Antibody Fv variants against a Bacteroidota CSD domain-containing protein

The target is a CSD domain-containing protein from Bacteroidota: MWLKKVVNYFTGEDESFEKKGKVKFFNRKRGYGFIEPENMDRDVFVHVTSLEDKISKGDEVAFEVEASDKGLEARKVRLI

The starting Fv, numbered sequentially along each chain, is: VH: QVQLVQSGAEVKKPGASVKVSCKGSGYTFTQHTIHWVRQAPGQRLEWIGEIHVYDRTPKYNQKFKGRVTLTVDISASTAYMELSSLRSEDTAVYYCARESNTGGIPLDIWGQGTLVTVSS VL: DVVMTQSPLSLPVTPGEPASISCRSSQSLLDSDGFTGLNWYLQKPGQSPQLLIYGVSNRASGVPDRFSGSGSGTDFTLKISRVEAEDVGVYYCMQSLQLPFTFGQGTKVEIK

Here is the predicted structure of the unmutated complex.
Amino acid sequence: MWLKKVVNYFTGEDESFEKKGKVKFFNRKRGYGFIEPENMDRDVFVHVTSLEDKISKGDEVAFEVEASDKGLEARKVRLI
Amino acid sequence: QVQLVQSGAEVKKPGASVKVSCKGSGYTFTQHTIHWVRQAPGQRLEWIGEIHVYDRTPKYNQKFKGRVTLTVDISASTAYMELSSLRSEDTAVYYCARESNTGGIPLDIWGQGTLVTVSS
Amino acid sequence: DVVMTQSPLSLPVTPGEPASISCRSSQSLLDSDGFTGLNWYLQKPGQSPQLLIYGVSNRASGVPDRFSGSGSGTDFTLKISRVEAEDVGVYYCMQSLQLPFTFGQGTKVEIK
Repeated sequence: MWLKKVVNYFTGEDESFEKKGKVKFFNRKRGYGFIEPENMDRDVFVHVTSLEDKISKGDEVAFEVEASDKGLEARKVRLI
Repeated sequence: QVQLVQSGAEVKKPGASVKVSCKGSGYTFTQHTIHWVRQAPGQRLEWIGEIHVYDRTPKYNQKFKGRVTLTVDISASTAYMELSSLRSEDTAVYYCARESNTGGIPLDIWGQGTLVTVSS
Repeated sequence: DVVMTQSPLSLPVTPGEPASISCRSSQSLLDSDGFTGLNWYLQKPGQSPQLLIYGVSNRASGVPDRFSGSGSGTDFTLKISRVEAEDVGVYYCMQSLQLPFTFGQGTKVEIK
């Protein structure tokens, strides 16, 4: 962990680390949901096209975060 | 407590426009959908359209396409419905209502309604 | 559009007696995920509509258990096991299967 932070400093890489969180909800009819990340107090939007597994409320997931003009979005969301 | 509070009654002449506001409180505004429904005197409820708040994507009843515009101001937790080219037949109470996307529950919370009167 | 048809349109009741309202849709309200998009609302005199039942049979928060919903496909029923004076108003069924959402004509429940 400490070594990865040092590597990111020298390479200029930003937060590309995998994130973890808990599914707040996923609405299948609407094709979207939100994730509560472990280390953030802001919910992250997830679209059905970004899922690698089926998810439901309460599931623990791993994902990547992208910033967009609408807010934070999860990518490559999968069960852990 | 979850609530939707609408702007006050409006009186308009034919051909004018009206913009009704709907402020949400007590819940995370961006995680749900706002619908608009109207009720003319003595008539059934009529769905006008919806707006998905997060991505600001509206969908309209084809009956109103071209005359209705749905928008949101996320920083104010407020949805707006603008109806243009008003006719006397548009006299109605206009409601906003929330769809709970977290629970998959359509129109679970309603605003108090806004009377729009269109007369010459 | 899905057409929603209620019967009866007027329902005078005596307090303490049961009441039953029928709602029929012009097509099945069952979606591909197994949800049935049939919901019931009550509009009390001078008030906004309020949700009673969603997804055929699920009571909304705070709705007394004297209200129950049933049905499938195109044929649905709202029952009030013992009508109370506070139950007066207009009852609407609404389909949420597809846009536009559509409502029945309403059933006016009143004390006789």

All structures and changes in binding described here come from computational prediction, and none has been measured in the lab.

The first mutant changes heavy Gln31 to His in CDR-H1. The glutamine hydrogen-bonds to target Lys24 and Asp43, rests against Phe25 and Phe34, and has a backbone hydrogen bond with Tyr32. Predicted binding is far weaker. No reliable pose emerges, but a rigid ring probably cannot reach both polar partners as the flexible amide does.

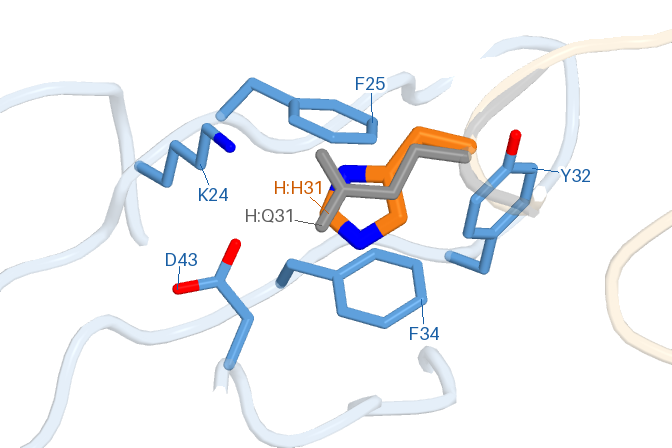
Heavy Gln31 to His, overlaid on the parent pose, with the old side chain gray, the new one orange, and target Lys24, Phe25, Tyr32, Phe34 and Asp43 blue. In every panel, a dashed line is a polar contact in that particular model; the discussion ignores those that don't recur across predictions.

Heavy Tyr54 to Ala in CDR-H2 comes with light Ser96 to Gly in CDR-L3. The tyrosine lies against target Phe34, Phe45 and Lys70, and the serine has a backbone hydrogen bond with target Lys29. This mutant is predicted to bind far worse. Its placement is uncertain, and either lost aromatic packing or a looser light-chain loop could be responsible.

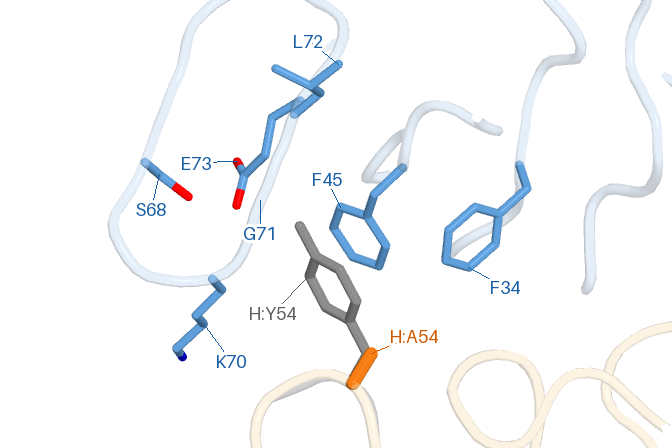
Heavy Tyr54 to Ala, overlaid on the parent pose near target Phe34, Phe45 and Lys70.

Heavy Glu50 to Ala in CDR-H2 is paired with heavy Thr102 to Ser in CDR-H3. The glutamate forms a salt bridge with target Arg30, while the threonine touches target Phe25. Predicted binding is much weaker, with no dependable pose. Removing the charge is a plausible cause, though the threonine's lost methyl group may contribute.

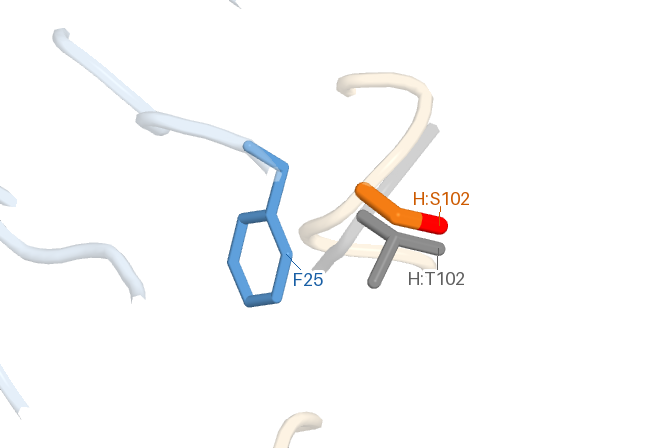
Heavy Thr102 to Ser beside target Phe25.

Heavy Glu50 to Asp shortens the side chain that pairs with target Arg30 while keeping its charge. The mutant is predicted to bind worse. Its contacts are unresolved, but the result suggests that the carboxylate needs glutamate's full reach.

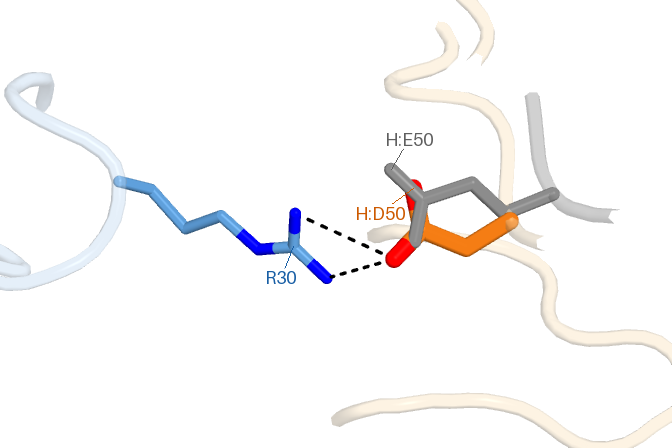
Heavy Glu50 to Asp beside target Arg30.

The next mutant combines heavy Thr102 to Val with light Asp33 to Gln in CDR-L1. The threonine sits against target Phe25, and the aspartate only grazes target Arg28. Predicted binding is weaker, and the pose is unsettled. The loss could reflect the missing hydroxyl, the missing charge near the arginine, or both.

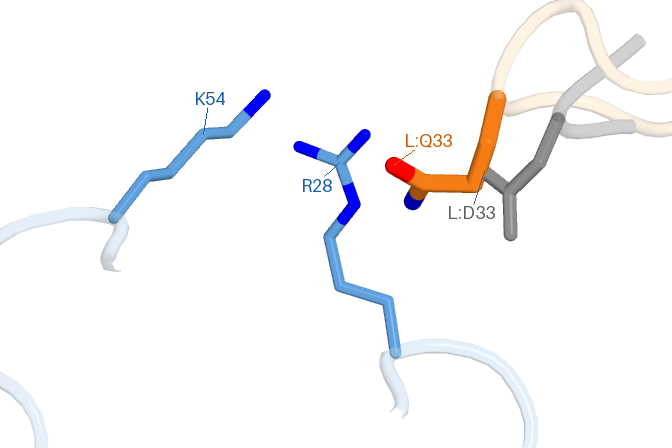
Light Asp33 to Gln with target Arg28 and Lys54.

Heavy Gln31 to Ile and heavy Tyr54 to Val introduce branched hydrocarbon side chains. Both original residues touch target Phe34, with the glutamine also bonding to target Lys24 and Asp43 and the tyrosine covering Phe45 and Lys70. The pair is predicted to bind worse. There is no trustworthy structure to inspect, but isoleucine's side chain cannot hydrogen-bond and valine offers less surface than a ring, so either may cost something.

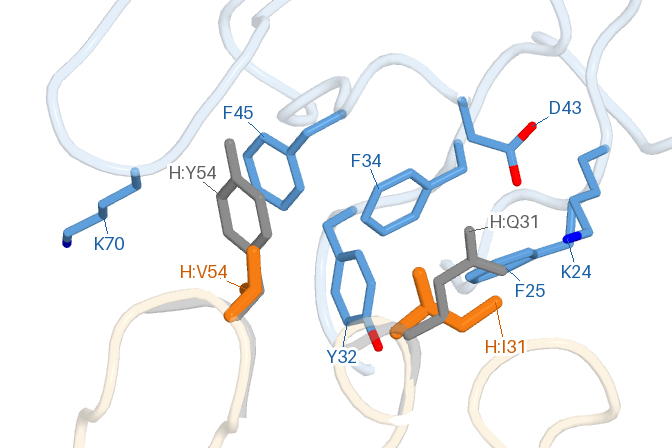
Heavy Gln31 to Ile and Tyr54 to Val, overlaid on the parent pose near target Lys24, Phe34, Asp43 and Phe45.

Light Asp33 to Val, on its own, replaces the acid at the fringe of target Arg28. Predicted binding is weaker, without a well-defined pose. So marginal a contact hardly explains this, although longer-range attraction to the target's basic loop might.

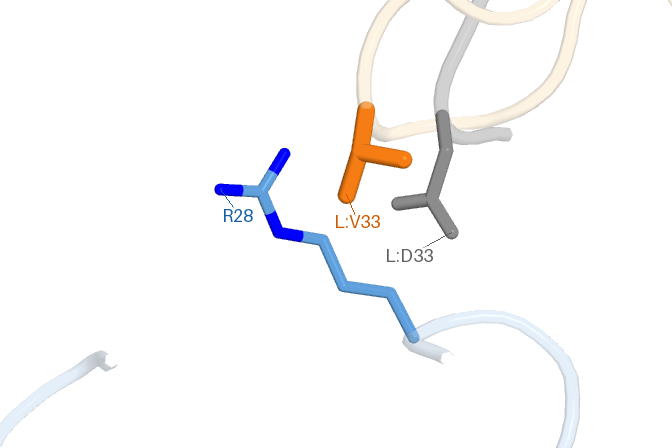
Light Asp33 to Val near target Arg28.

Heavy Glu50 to Gln puts an amide of similar size in place of the acid paired with target Arg30. This mutant is predicted to bind far worse and cannot be placed reliably. Since aspartate costs less, charge appears to matter even more than length here.

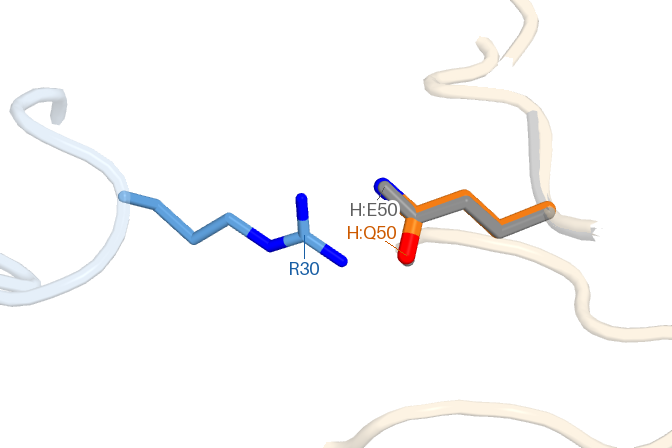
Heavy Glu50 to Gln, overlaid on the parent pose beside target Arg30.

Heavy Glu50 to Asn and heavy Asp55 to Arg alter two CDR-H2 acids, which meet target Arg30 and Lys70 respectively. Much weaker binding is predicted, with the geometry left uncertain. The lost salt bridge could be enough, and an arginine beside the lysine may add repulsion.

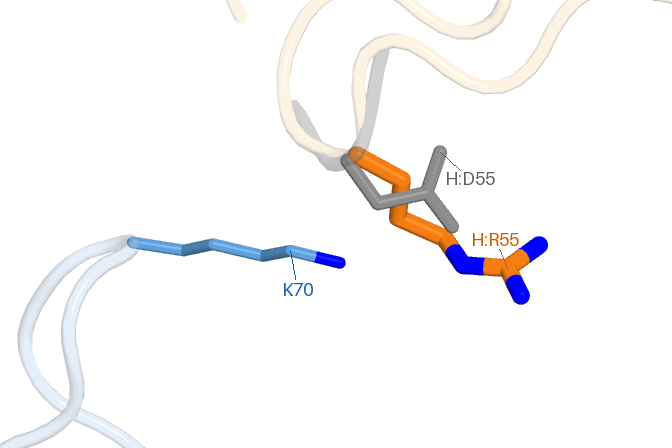
Heavy Asp55 to Arg, overlaid on the parent pose beside target Lys70.

Heavy His52 to Gln changes a CDR-H2 residue that leans on target Tyr32. The mutant is predicted to bind worse. Its new contacts cannot be read with confidence, but a flat ring probably fits against the tyrosine better than a flexible amide.

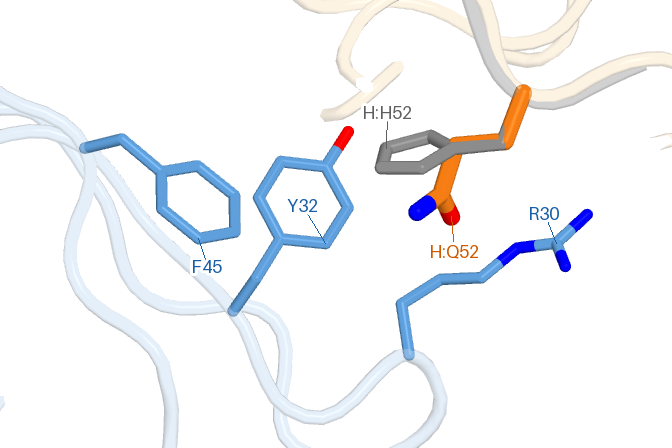
Heavy His52 to Gln, overlaid on the parent pose near target Arg30, Tyr32 and Phe45.

Heavy Tyr54 to Phe removes the hydroxyl from the ring facing target Phe34, Phe45 and Lys70, while light Asp33 to Glu lengthens the acid near target Arg28. Predicted binding is about the same. Heavy Phe54 keeps those contacts and adds target Glu73, heavy His52 gains target Phe45, and light Glu33 brushes target Arg28 and Lys54. Keeping the ring and the charge seems sufficient, though opposing effects could cancel. The starting design remains the parent sequence.

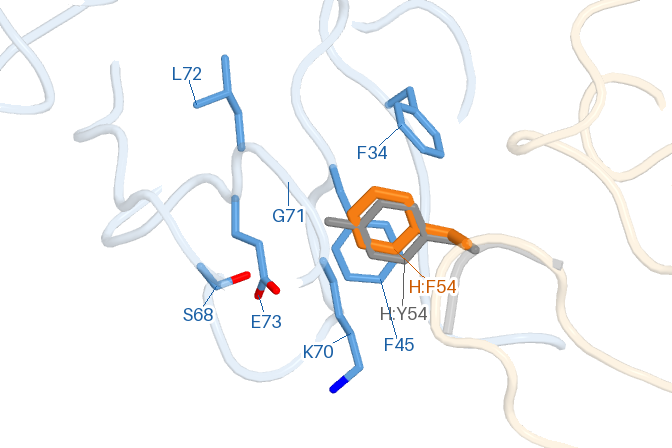
Heavy Tyr54 to Phe with target Phe34, Phe45, Lys70 and Glu73.

Heavy Gly103 to Asp adds a side chain at a CDR-H3 position with no consistent target contact. Predicted binding is far stronger, and this mutant becomes the parent sequence. The aspartate has no consistent partner either, so contacts do not explain the gain. It may restrict the loop's motion or attract the target's basic stretch of Arg28, Lys29 and Arg30.

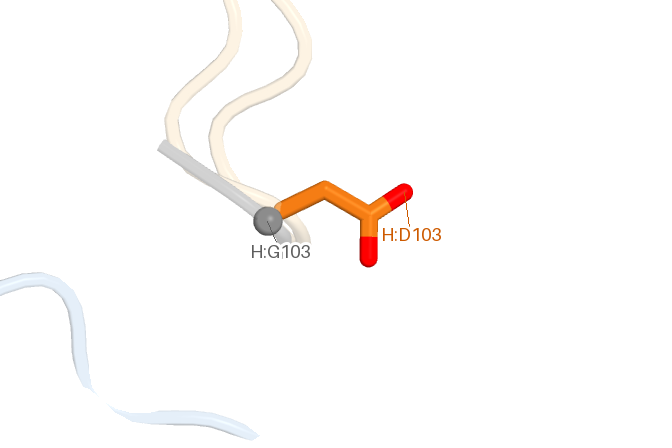
Heavy Gly103 to Asp, with no target residue near enough to be drawn.

On this new parent, heavy Tyr54 to Asn puts a small polar group where the ring meets target Phe34, Phe45 and Lys70. The mutant is predicted to bind much worse. Asparagine still touches both phenylalanines but loses the lysine, suggesting that it takes a broad ring to span this patch.

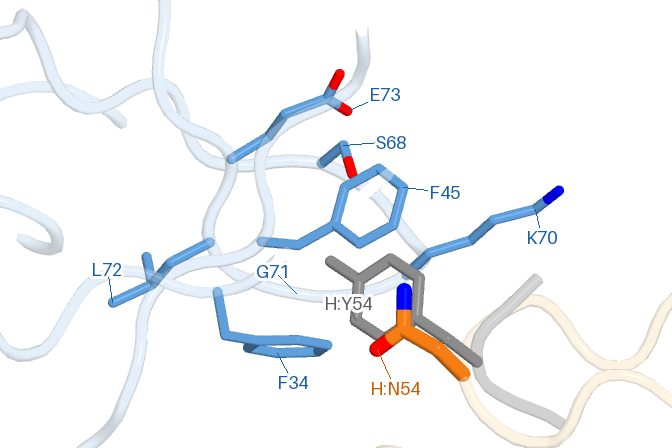
Heavy Tyr54 to Asn with target Phe34, Phe45 and Lys70.

Heavy Asp55 to Leu exchanges the acid lying against target Lys70 for a hydrophobic side chain. It is predicted to bind better, and the substitution joins the parent sequence. Leucine keeps the lysine contact and also reaches target Phe45, so this site probably rewards nonpolar packing more than charge pairing. Elsewhere, heavy His52 loses a hydrogen bond to target Tyr32, and heavy Lys59 is no longer close to target Arg30, which may ease repulsion.

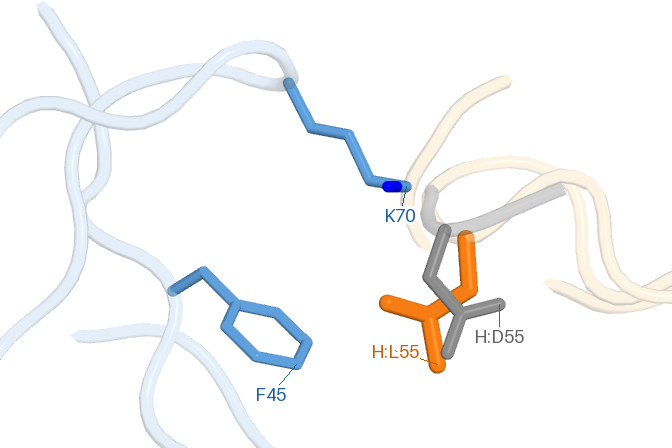
Heavy Asp55 to Leu with target Phe45 and Lys70.

Heavy Tyr54 to Asp is combined with heavy Thr102 to Phe. The tyrosine covers target Phe34, Phe45 and Lys70, and the threonine contacts target Phe25. Predicted binding is far weaker, and no convincing pose results. A small acid likely suits the aromatic patch poorly, in line with the asparagine mutant, but crowding by heavy Phe102 cannot be excluded.

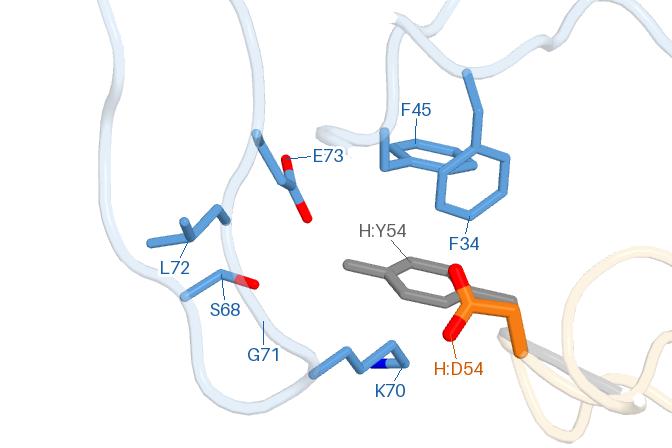
Heavy Tyr54 to Asp, overlaid on the parent pose near target Phe34, Phe45 and Lys70.

Heavy Thr30 to Phe and heavy Thr33 to Phe place two rings in CDR-H1. The first threonine only skims target Phe34, and the second rests on target Arg30. This mutant is predicted to bind better, and both substitutions enter the parent sequence. Heavy Phe30 now sits against target Phe34, while heavy Phe33 contacts target Arg30 and Tyr32.

The CDR-H3 contacts shift as well. Heavy Asn101 gives up its packing and hydrogen bond with target Tyr32 and takes over target Phe25 from heavy Thr102. Heavy Asp103 gains contact with target Asn27 and a hydrogen bond to the backbone of Arg28. Added aromatic packing and this rearrangement may both help, and neither substitution can be credited alone.

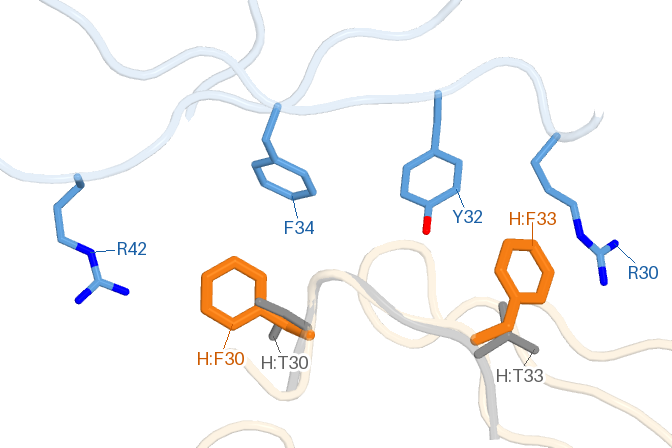
Heavy Thr30 to Phe and Thr33 to Phe with target Arg30, Tyr32 and Phe34.

Heavy Glu99 to Met replaces a CDR-H3 acid that also forms a salt bridge with target Arg30. Predicted binding is far weaker, so the substitution is not kept. The pose is indeterminate, but the likely reason is that the arginine favors having both acidic partners, and methionine supplies length without charge.

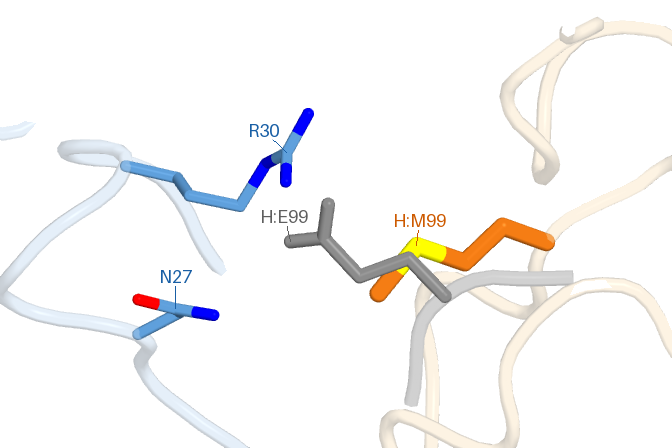
Heavy Glu99 to Met with target Asn27 and Arg30.

The best design overall carries heavy Thr30 to Phe, Thr33 to Phe, Asp55 to Leu and Gly103 to Asp, with the light chain unchanged. Its interface is modelled with confidence, and it is predicted to bind far better than the start. Its sequence is: VH: QVQLVQSGAEVKKPGASVKVSCKGSGYTFFQHFIHWVRQAPGQRLEWIGEIHVYLRTPKYNQKFKGRVTLTVDISASTAYMELSSLRSEDTAVYYCARESNTDGIPLDIWGQGTLVTVSS VL: DVVMTQSPLSLPVTPGEPASISCRSSQSLLDSDGFTGLNWYLQKPGQSPQLLIYGVSNRASGVPDRFSGSGSGTDFTLKISRVEAEDVGVYYCMQSLQLPFTFGQGTKVEIK

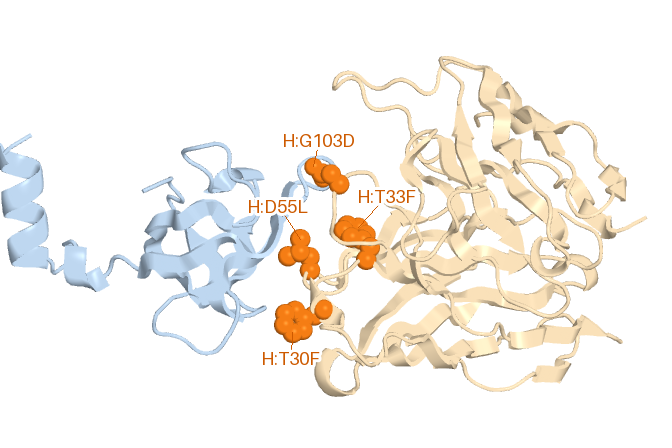
The final complex, with the target pale blue, the binder pale orange and side chains that differ from the start as orange spheres.

The predictions favor a binder that meets the target's basic loop with acids. Heavy 50 and 99 both call for glutamate to pair with target Arg30, and light 33 is best left acidic near target Arg28. Aspartate at heavy 103 gives the largest predicted gain, and in the final model it touches target Asn27 and Arg28 and hydrogen-bonds to the backbone of Arg28 and Lys29. Heavy Asn101 and light Ser96 add backbone hydrogen bonds to target Asn27 and Lys29.

Across the target's aromatic strands, the predictions favor rings and nonpolar surface: tyrosine or probably phenylalanine at heavy 54, leucine at heavy 55, histidine at heavy 52, and phenylalanines at heavy 30 and 33, which are assessed only as a pair. Among these, heavy 31 is best kept as glutamine, bridging target Lys24 and Asp43. The changes to avoid are neutralizing either glutamate at target Arg30, shortening heavy Glu50, and putting a small side chain in place of the ring at heavy 54.